Designing a minibinder against a RelE/ParE family toxin

How can a small helical protein cover a surface where aromatic and aliphatic side chains lie among polar loops bearing both positive and negative charges? That is the problem posed by this site on a type II toxin-antitoxin system RelE/ParE family toxin from Bacteroidota. Every structure and binding effect described here is a computational prediction, not a measurement.

Target sequence: MATRKVVWSPRASKELKAILEFYILRNGNKRYSKKVLNSVEKLMTTIASNNHIGRPTSNDRTRVVTHDVFLIFYEISEDEINILSFWDNRQNPDNSITKVDP

Starting binder sequence: NEERLMLLEGMLINAEELAANPENKKKVKESIKNTAKHLEKWLKDVPKKYQKELRKLIKKMKKGDKDALKAVKEAVEVYKKMQ

Predicted starting complex, target first:
Amino acid sequence: MATRKVVWSPRASKELKAILEFYILRNGNKRYSKKVLNSVEKLMTTIASNNHIGRPTSNDRTRVVTHDVFLIFYEISEDEINILSFWDNRQNPDNSITKVDP
Amino acid sequence: NEERLMLLEGMLINAEELAANPENKKKVKESIKNTAKHLEKWLKDVPKKYQKELRKLIKKMKKGDKDALKAVKEAVEVYKKMQ
Repeated sequence: MATRKVVWSPRASKELKAILEFYILRNGNKRYSKKVLNSVEKLMTTIASNNHIGRPTSNDRTRVVTHDVFLIFYEISEDEINILSFWDNRQNPDNSITKVDP
Repeated sequence: NEERLMLLEGMLINAEELAANPENKKKVKESIKNTAKHLEKWLKDVPKKYQKELRKLIKKMKKGDKDALKAVKEAVEVYKKMQ
């Protein structure tokens, strides 16, 4: 099975960072955020070698894979897996993917 | 819009996957609570004639009714096909 390179969009990178920072602040330490980051890295390896592991969404270009309460939205291109968005399904609706931090 | 609908689809898929494992009961409850808040925002975009029935389904879903969860997910999928 062909392995594609995983590329994070600026938006997805910002969303992941915001989620990790949220748990650092809430918990007063980095332990949970490190665990989440390690899980995300493992999931990226899995998607890279099993590109269709996620489920199709409202458009056939974007797929979603879930891990625990986290959602990762991605697209498959010829050479890359493009990570478009990262979402925590437990958090306040005001932190939705439609909310962009300038 | 497409991004909000995509998020709703992902949230509903996640809630179903979590609910398949009884060990996730607390996580399911939290995920459904957040998903319901997003569903309430989406519901304003749905034709008014369907809003009352969908609110009843969302209410049952929040109480842990798995059939209601599936029905809400199907309603979102139907809505997206009509867009």

Each step makes one or more replacements in the baseline, meaning the best design so far, and is compared with it. Target residues are always labelled as such; all others belong to the binder.

Problem 1. E30, in helix 2, rests against target R90. Does E30H make the predicted association less stable?

Solution. No, predicted stability is about the same, and the baseline stands. H30 also rests against target R90, which suggests that this contact does not require a negative charge.

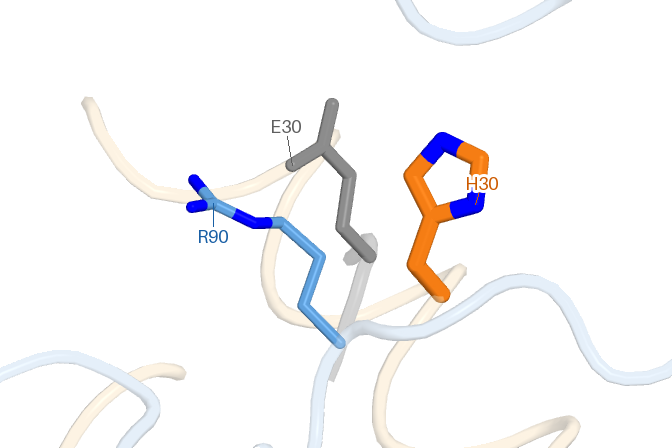
E30H beside target R90, with the old side chain in gray, the new one in orange and the target residue in blue. These views use one predicted model apiece and draw its polar contacts as dashes; the text counts only contacts that most of the models share.

Problem 2. E2, in helix 1, forms a hydrogen bond with target N59 and a salt bridge with target R61. Might E2Q make this a weaker binder in the prediction?

Solution. Not weaker, just about equivalent as modelled, so E2 stays. Q2 has no lasting target contact, but salt bridges appear between E30 and target R90 and between K41 and target D94, perhaps offsetting the loss.

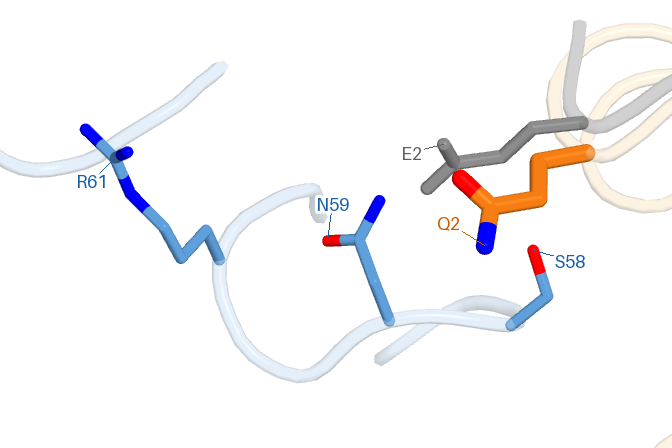
E2Q with target S58, N59 and R61.

Problem 3. K41, in helix 2, only grazes target D94. Give a verdict on K41S: tighter, looser or the same predicted binding?

Solution. Much tighter in the prediction, and K41S enters the baseline. S41 sits against target P93. H38 and the backbone of S31 gain hydrogen bonds to target N89, while N14 and the backbone of M11 lose theirs. A short side chain may let helix 2 settle more favorably against this target loop.

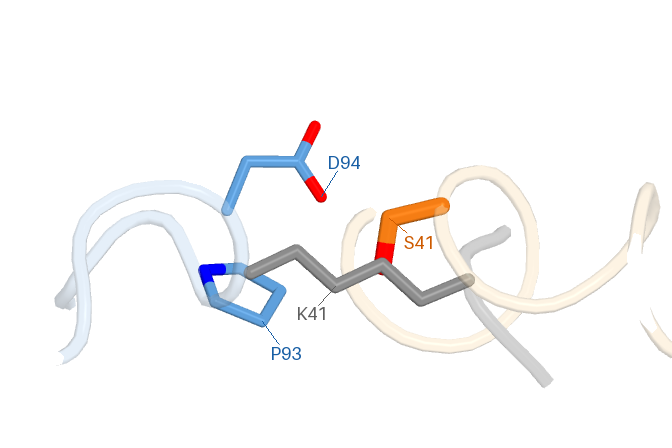
K41S with target P93 and D94, the old binder laid onto the new pose.

Problem 4. A36, in helix 2, makes no lasting contact with the target. Does A36G make the modelled association less stable?

Solution. Yes, association is predicted to become less stable, so A36 stays. G36 makes no lasting contact either, but the hydrogen bonds around target N89 rearrange and N34 stops packing against it. Glycine favors helices less than alanine does, so it may unsettle the helix that presents these residues.

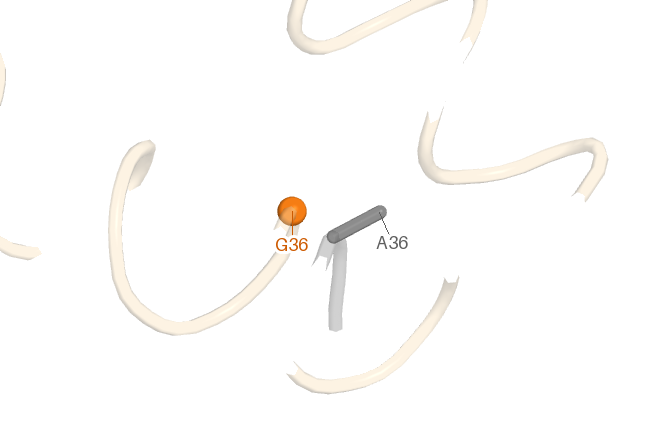
A36G, with no target residue close enough to be drawn.

Problem 5. H38, in helix 2, lies against target W87, N89 and P93 and hydrogen-bonds to the backbone and side chain of target N89. Would you expect H38V to give a weaker binder?

Solution. Not weaker, just comparable in the prediction, and the baseline is unchanged. V38 still meets target W87 and P93 but cannot make histidine's hydrogen bonds. The retained packing, along with a restored bond from N14 to target N89, may compensate.

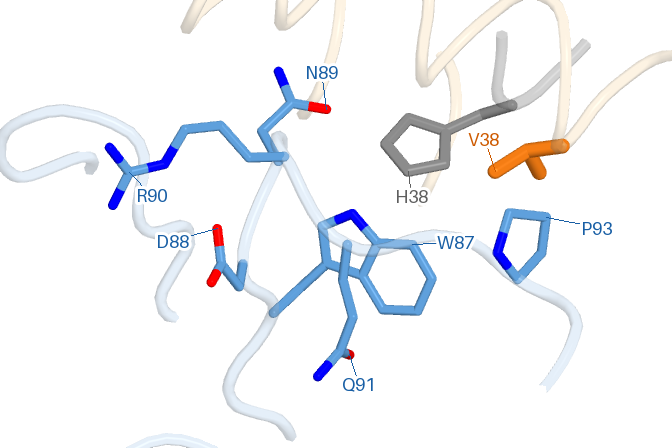
H38V with target W87, N89, P93 and neighboring residues.

Problem 6. In helix 1, M6 contacts target T62 and F73, and L7 contacts target F73 and W87. G10 skims target V64, T66, L71 and F73, while A15 has no lasting contact. Is predicted binding tighter, looser or the same with M6R+L7I+G10A+A15L?

Solution. Looser, as computed, and none is kept. R6 meets target T57, N59 and T62 but leaves target F73. I7 keeps leucine's partners, A10 presses against target V64, L71 and F73, and L15 stays out of contact. Losing methionine's contact with the aromatic ring or crowding position 10 could be responsible, but this step cannot separate the causes.

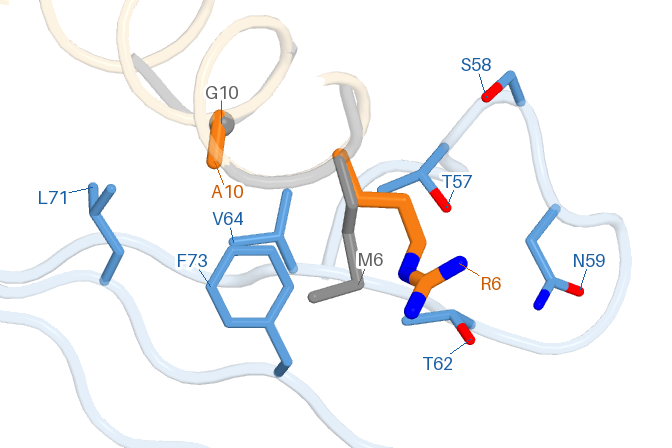
M6R+G10A with target T57, N59, T62, V64, L71 and F73 among the residues drawn.

Problem 7. G10 lies just within reach of target V64, T66, L71 and F73, a largely nonpolar patch on the target's strands. Does G10Y make the predicted association less stable?

Solution. Yes, far less stable in the prediction, and G10 stays. No reliable bound arrangement emerges, so tyrosine's contacts are unknown. A plausible inference is that helix 1 passes too close to the target here to admit a large ring.

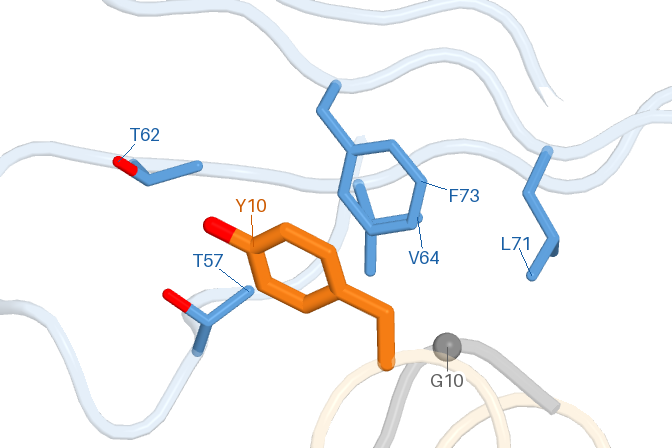
G10Y with target T57, T62, V64, L71 and F73.

Problem 8. I13, in helix 1, leans on target R55 and V64. Can you tell whether I13K makes a weaker binder in the model?

Solution. Yes, a far weaker predicted binder, so I13 stays. K13 still touches target R55 but brings a positive charge close to it and loses target V64. H38 also loses its hydrogen bonds to target N89. Charge repulsion and poorer nonpolar packing are the likely causes.

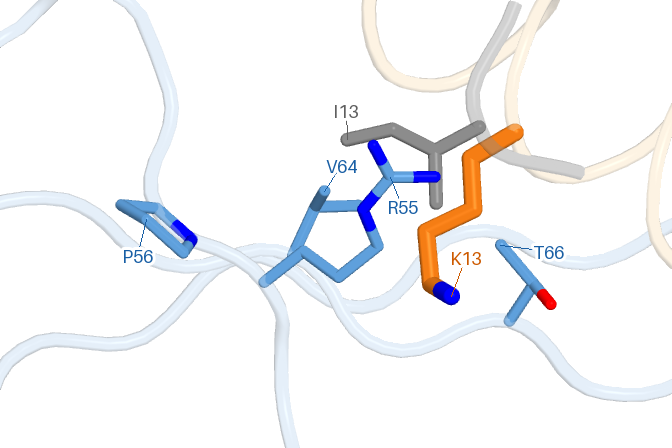
I13K with target R55, P56, V64 and T66.

Problem 9. E17, in helix 1, hydrogen-bonds to target T66. What is your verdict on E17D: tighter, looser or the same predicted binding?

Solution. About the same, as modelled, and the baseline keeps E17. D17 preserves the bond to target T66 and forms a salt bridge with target R55. Either acidic side chain appears to suit this spot.

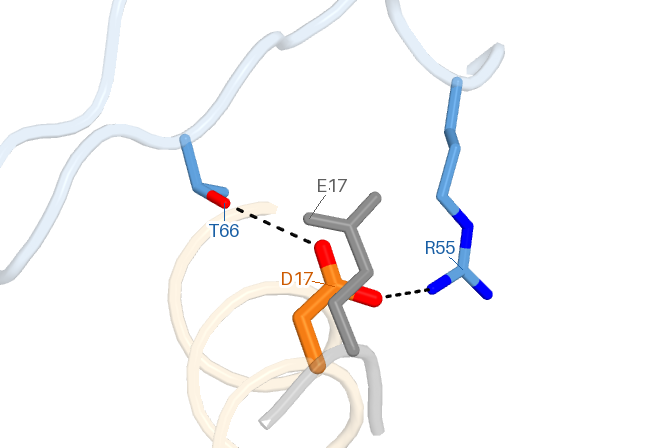
E17D with target R55 and T66.

Problem 10. S31, in helix 2, hydrogen-bonds through its backbone to target N89. Does S31V make the computed association less stable?

Solution. No, association is predicted to become more stable, and S31V joins the baseline. V31 only brushes target V69 and N89. Elsewhere, M6 regains contact with target T57 and H38 loses a hydrogen bond to target N89. A modest nonpolar side chain may suit the space near target V69, though the contacts do not clearly explain the gain.

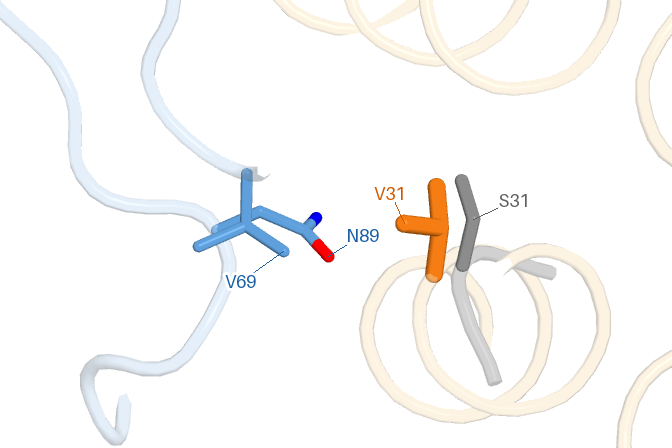
S31V with target V69 and N89.

Problem 11. R4, in helix 1, sits near the like charge of target K99. Might R4K weaken predicted binding?

Solution. No, predicted binding is roughly equivalent, and R4 stays. K4 has no lasting target contact. The close approach of like charges disappears without benefit, suggesting that it costs little.

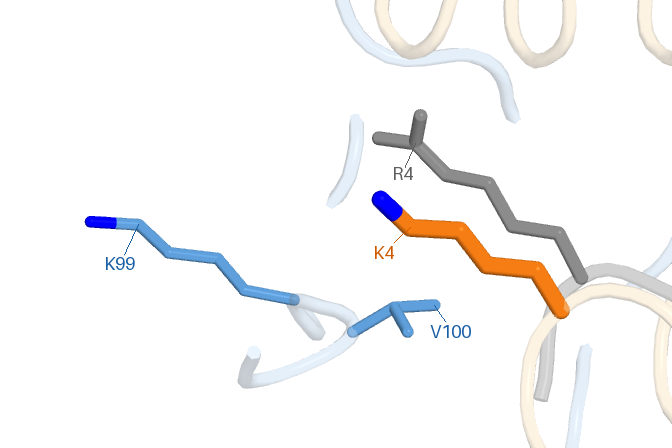
R4K with target K99 and V100.

Problem 12. E17 still hydrogen-bonds to target T66 in this baseline. Give a verdict on E17W: tighter, looser or the same modelled binding?

Solution. Looser in the prediction, so E17 remains. W17 makes only glancing contact with target T66, and the hydrogen bond is gone. Since aspartate is tolerated, this position probably favors an acidic group that can accept that bond near target R55.

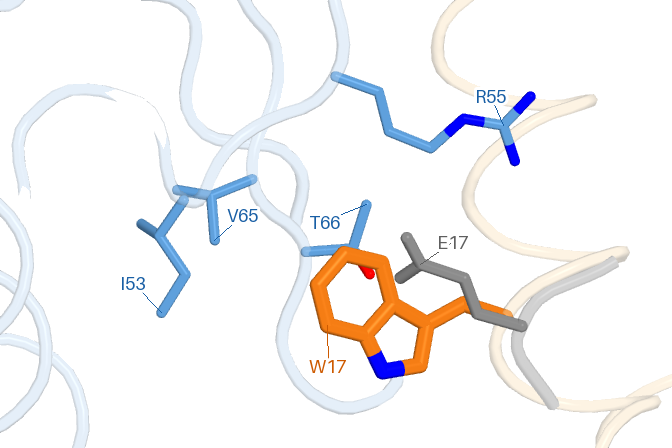
E17W with target I53, R55, V65 and T66.

Problem 13. T35, in helix 2, lightly touches target N89. Does T35S make the predicted association less stable?

Solution. No, computed stability is about the same, and the baseline holds. S35 touches target N89 just as lightly, and K27 gains contact with target V69. Threonine's extra methyl group seems to matter little.

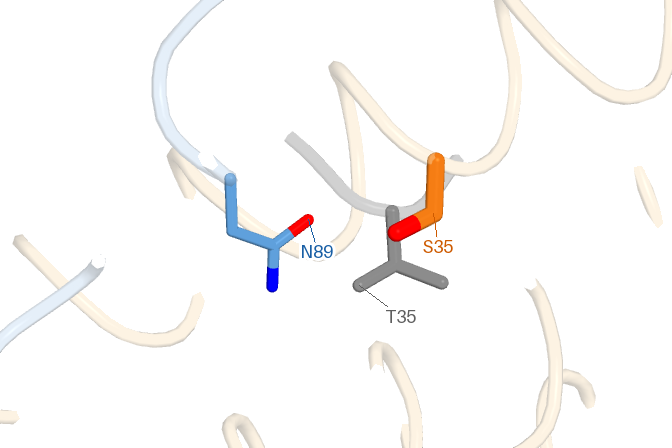
T35S with target N89.

Problem 14. E2 and L12 in helix 1 and V78 in helix 4 have no lasting target contacts in this baseline. K44, in helix 2, lies near the like charge of target K99. Would you expect E2K+L12A+K44P+V78I to give a weaker binder?

Solution. Not weaker; predicted to be stronger, in fact, and all four enter the baseline. None of the new residues holds a target contact. Elsewhere, L5 now meets target S58, K37 meets target P93, and N34 hydrogen-bonds to the backbone of target Q91. Relief of repulsion or a small shift of the helices may help, but no single replacement can take the credit.

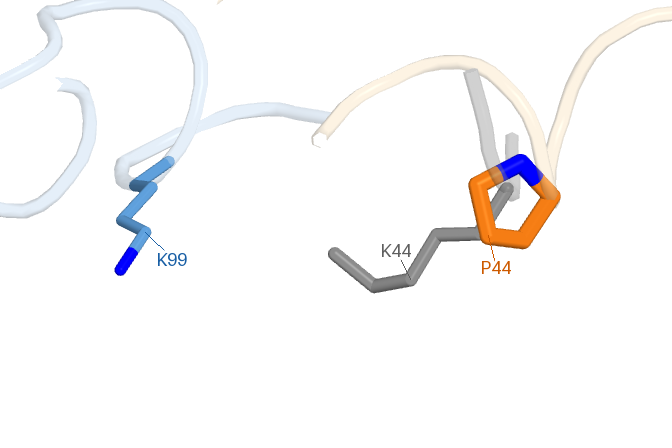
K44P with target K99.

Problem 15. V31 now nestles against target V69 and N89. Is predicted binding tighter, looser or the same with V31W?

Solution. Looser, as modelled, and V31 stays. W31 reaches target V69, L71 and N89, and its backbone hydrogen-bonds to target N89. Other hydrogen bonds appear too, but N14 loses its packing against target V69 and L71 and its bond to target N89. The large ring probably displaces N14, so valine may offer more nonpolar surface than serine without tryptophan's crowding.

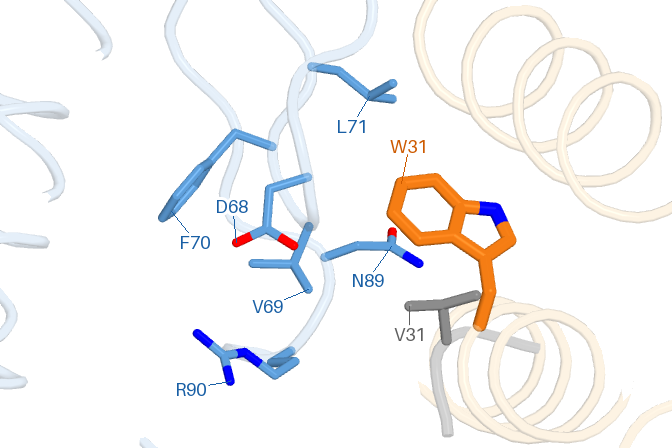
V31W with target V69, L71, N89 and neighboring residues.

Problem 16. In helix 1, L7 contacts target F73 and W87, M11 rests on target N89, and L18 grazes target D68 and V69. In helix 2, T35 brushes target N89. Does L7V+M11E+L18H+T35S make the predicted association less stable?

Solution. No, predicted stability is about the same, and none is kept. V7 retains target W87 but loses target F73, E11 hydrogen-bonds to target N89, H18 lies against target D68 and bonds to its backbone, and S35 still brushes target N89. R4 and E30 gain salt bridges with target D94 and R90 respectively, while K27 approaches the like charge of target R90 and L5, M6 and N14 lose some packing. The polar gains may simply balance the losses.

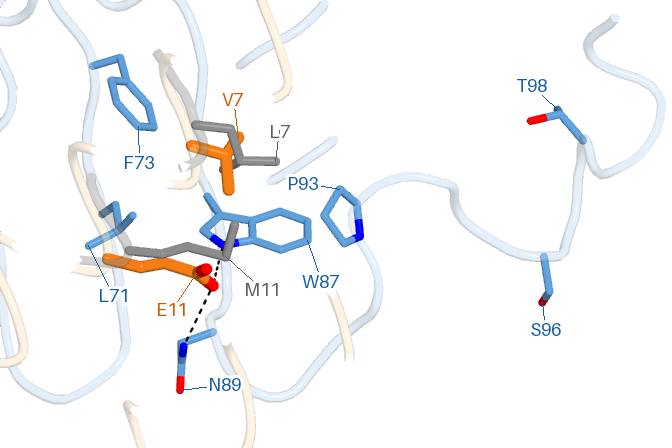
L7V+M11E with target F73, W87, N89 and nearby residues.

The best design overall is the baseline from step 14, carrying E2K+L12A+S31V+K41S+K44P+V78I. It is predicted to bind far better than the starting design, and its interface is modelled with confidence.

Final binder sequence: NKERLMLLEGMAINAEELAANPENKKKVKEVIKNTAKHLESWLPDVPKKYQKELRKLIKKMKKGDKDALKAVKEAVEIYKKMQ

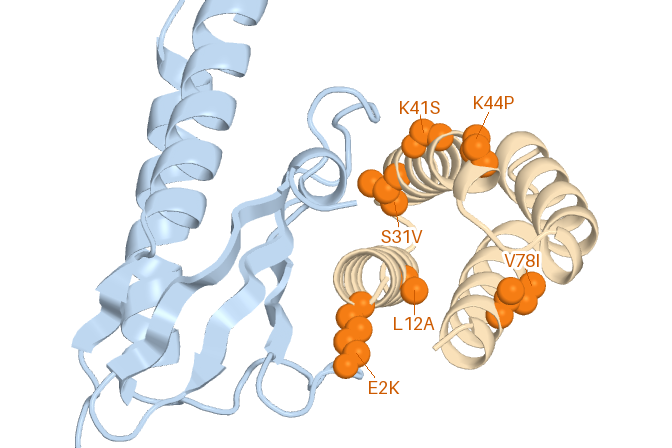
The whole final complex, with the target in pale blue, the binder in pale orange and the side chains that differ from the start as orange spheres.

The predictions favor a binder whose helix 1 lays nonpolar side chains, M6 and L7, over the patch formed by target F73 and W87, with glycine at position 10 and an uncharged, nonpolar residue at 13. Polar contacts surround this center: E3 pairs with target R11, E9 bonds to target S58, N14 links the backbone of target D68 with target N89, and E16 and E17 pair with target R55. Either acid at position 17 can bond to target T66.

On helix 2, the predictions favor a small residue such as serine at 41, a moderate nonpolar one such as valine at 31, and alanine over glycine at 36. K27 pairs with target D68, N34 bonds to the backbone of target N89 and Q91, and histidine or valine at 38 covers target W87 and P93. The changes to avoid, by these predictions, are a positive charge at 13 beside target R55, glycine at 36, and bulky aromatic rings at 10, 17 or 31.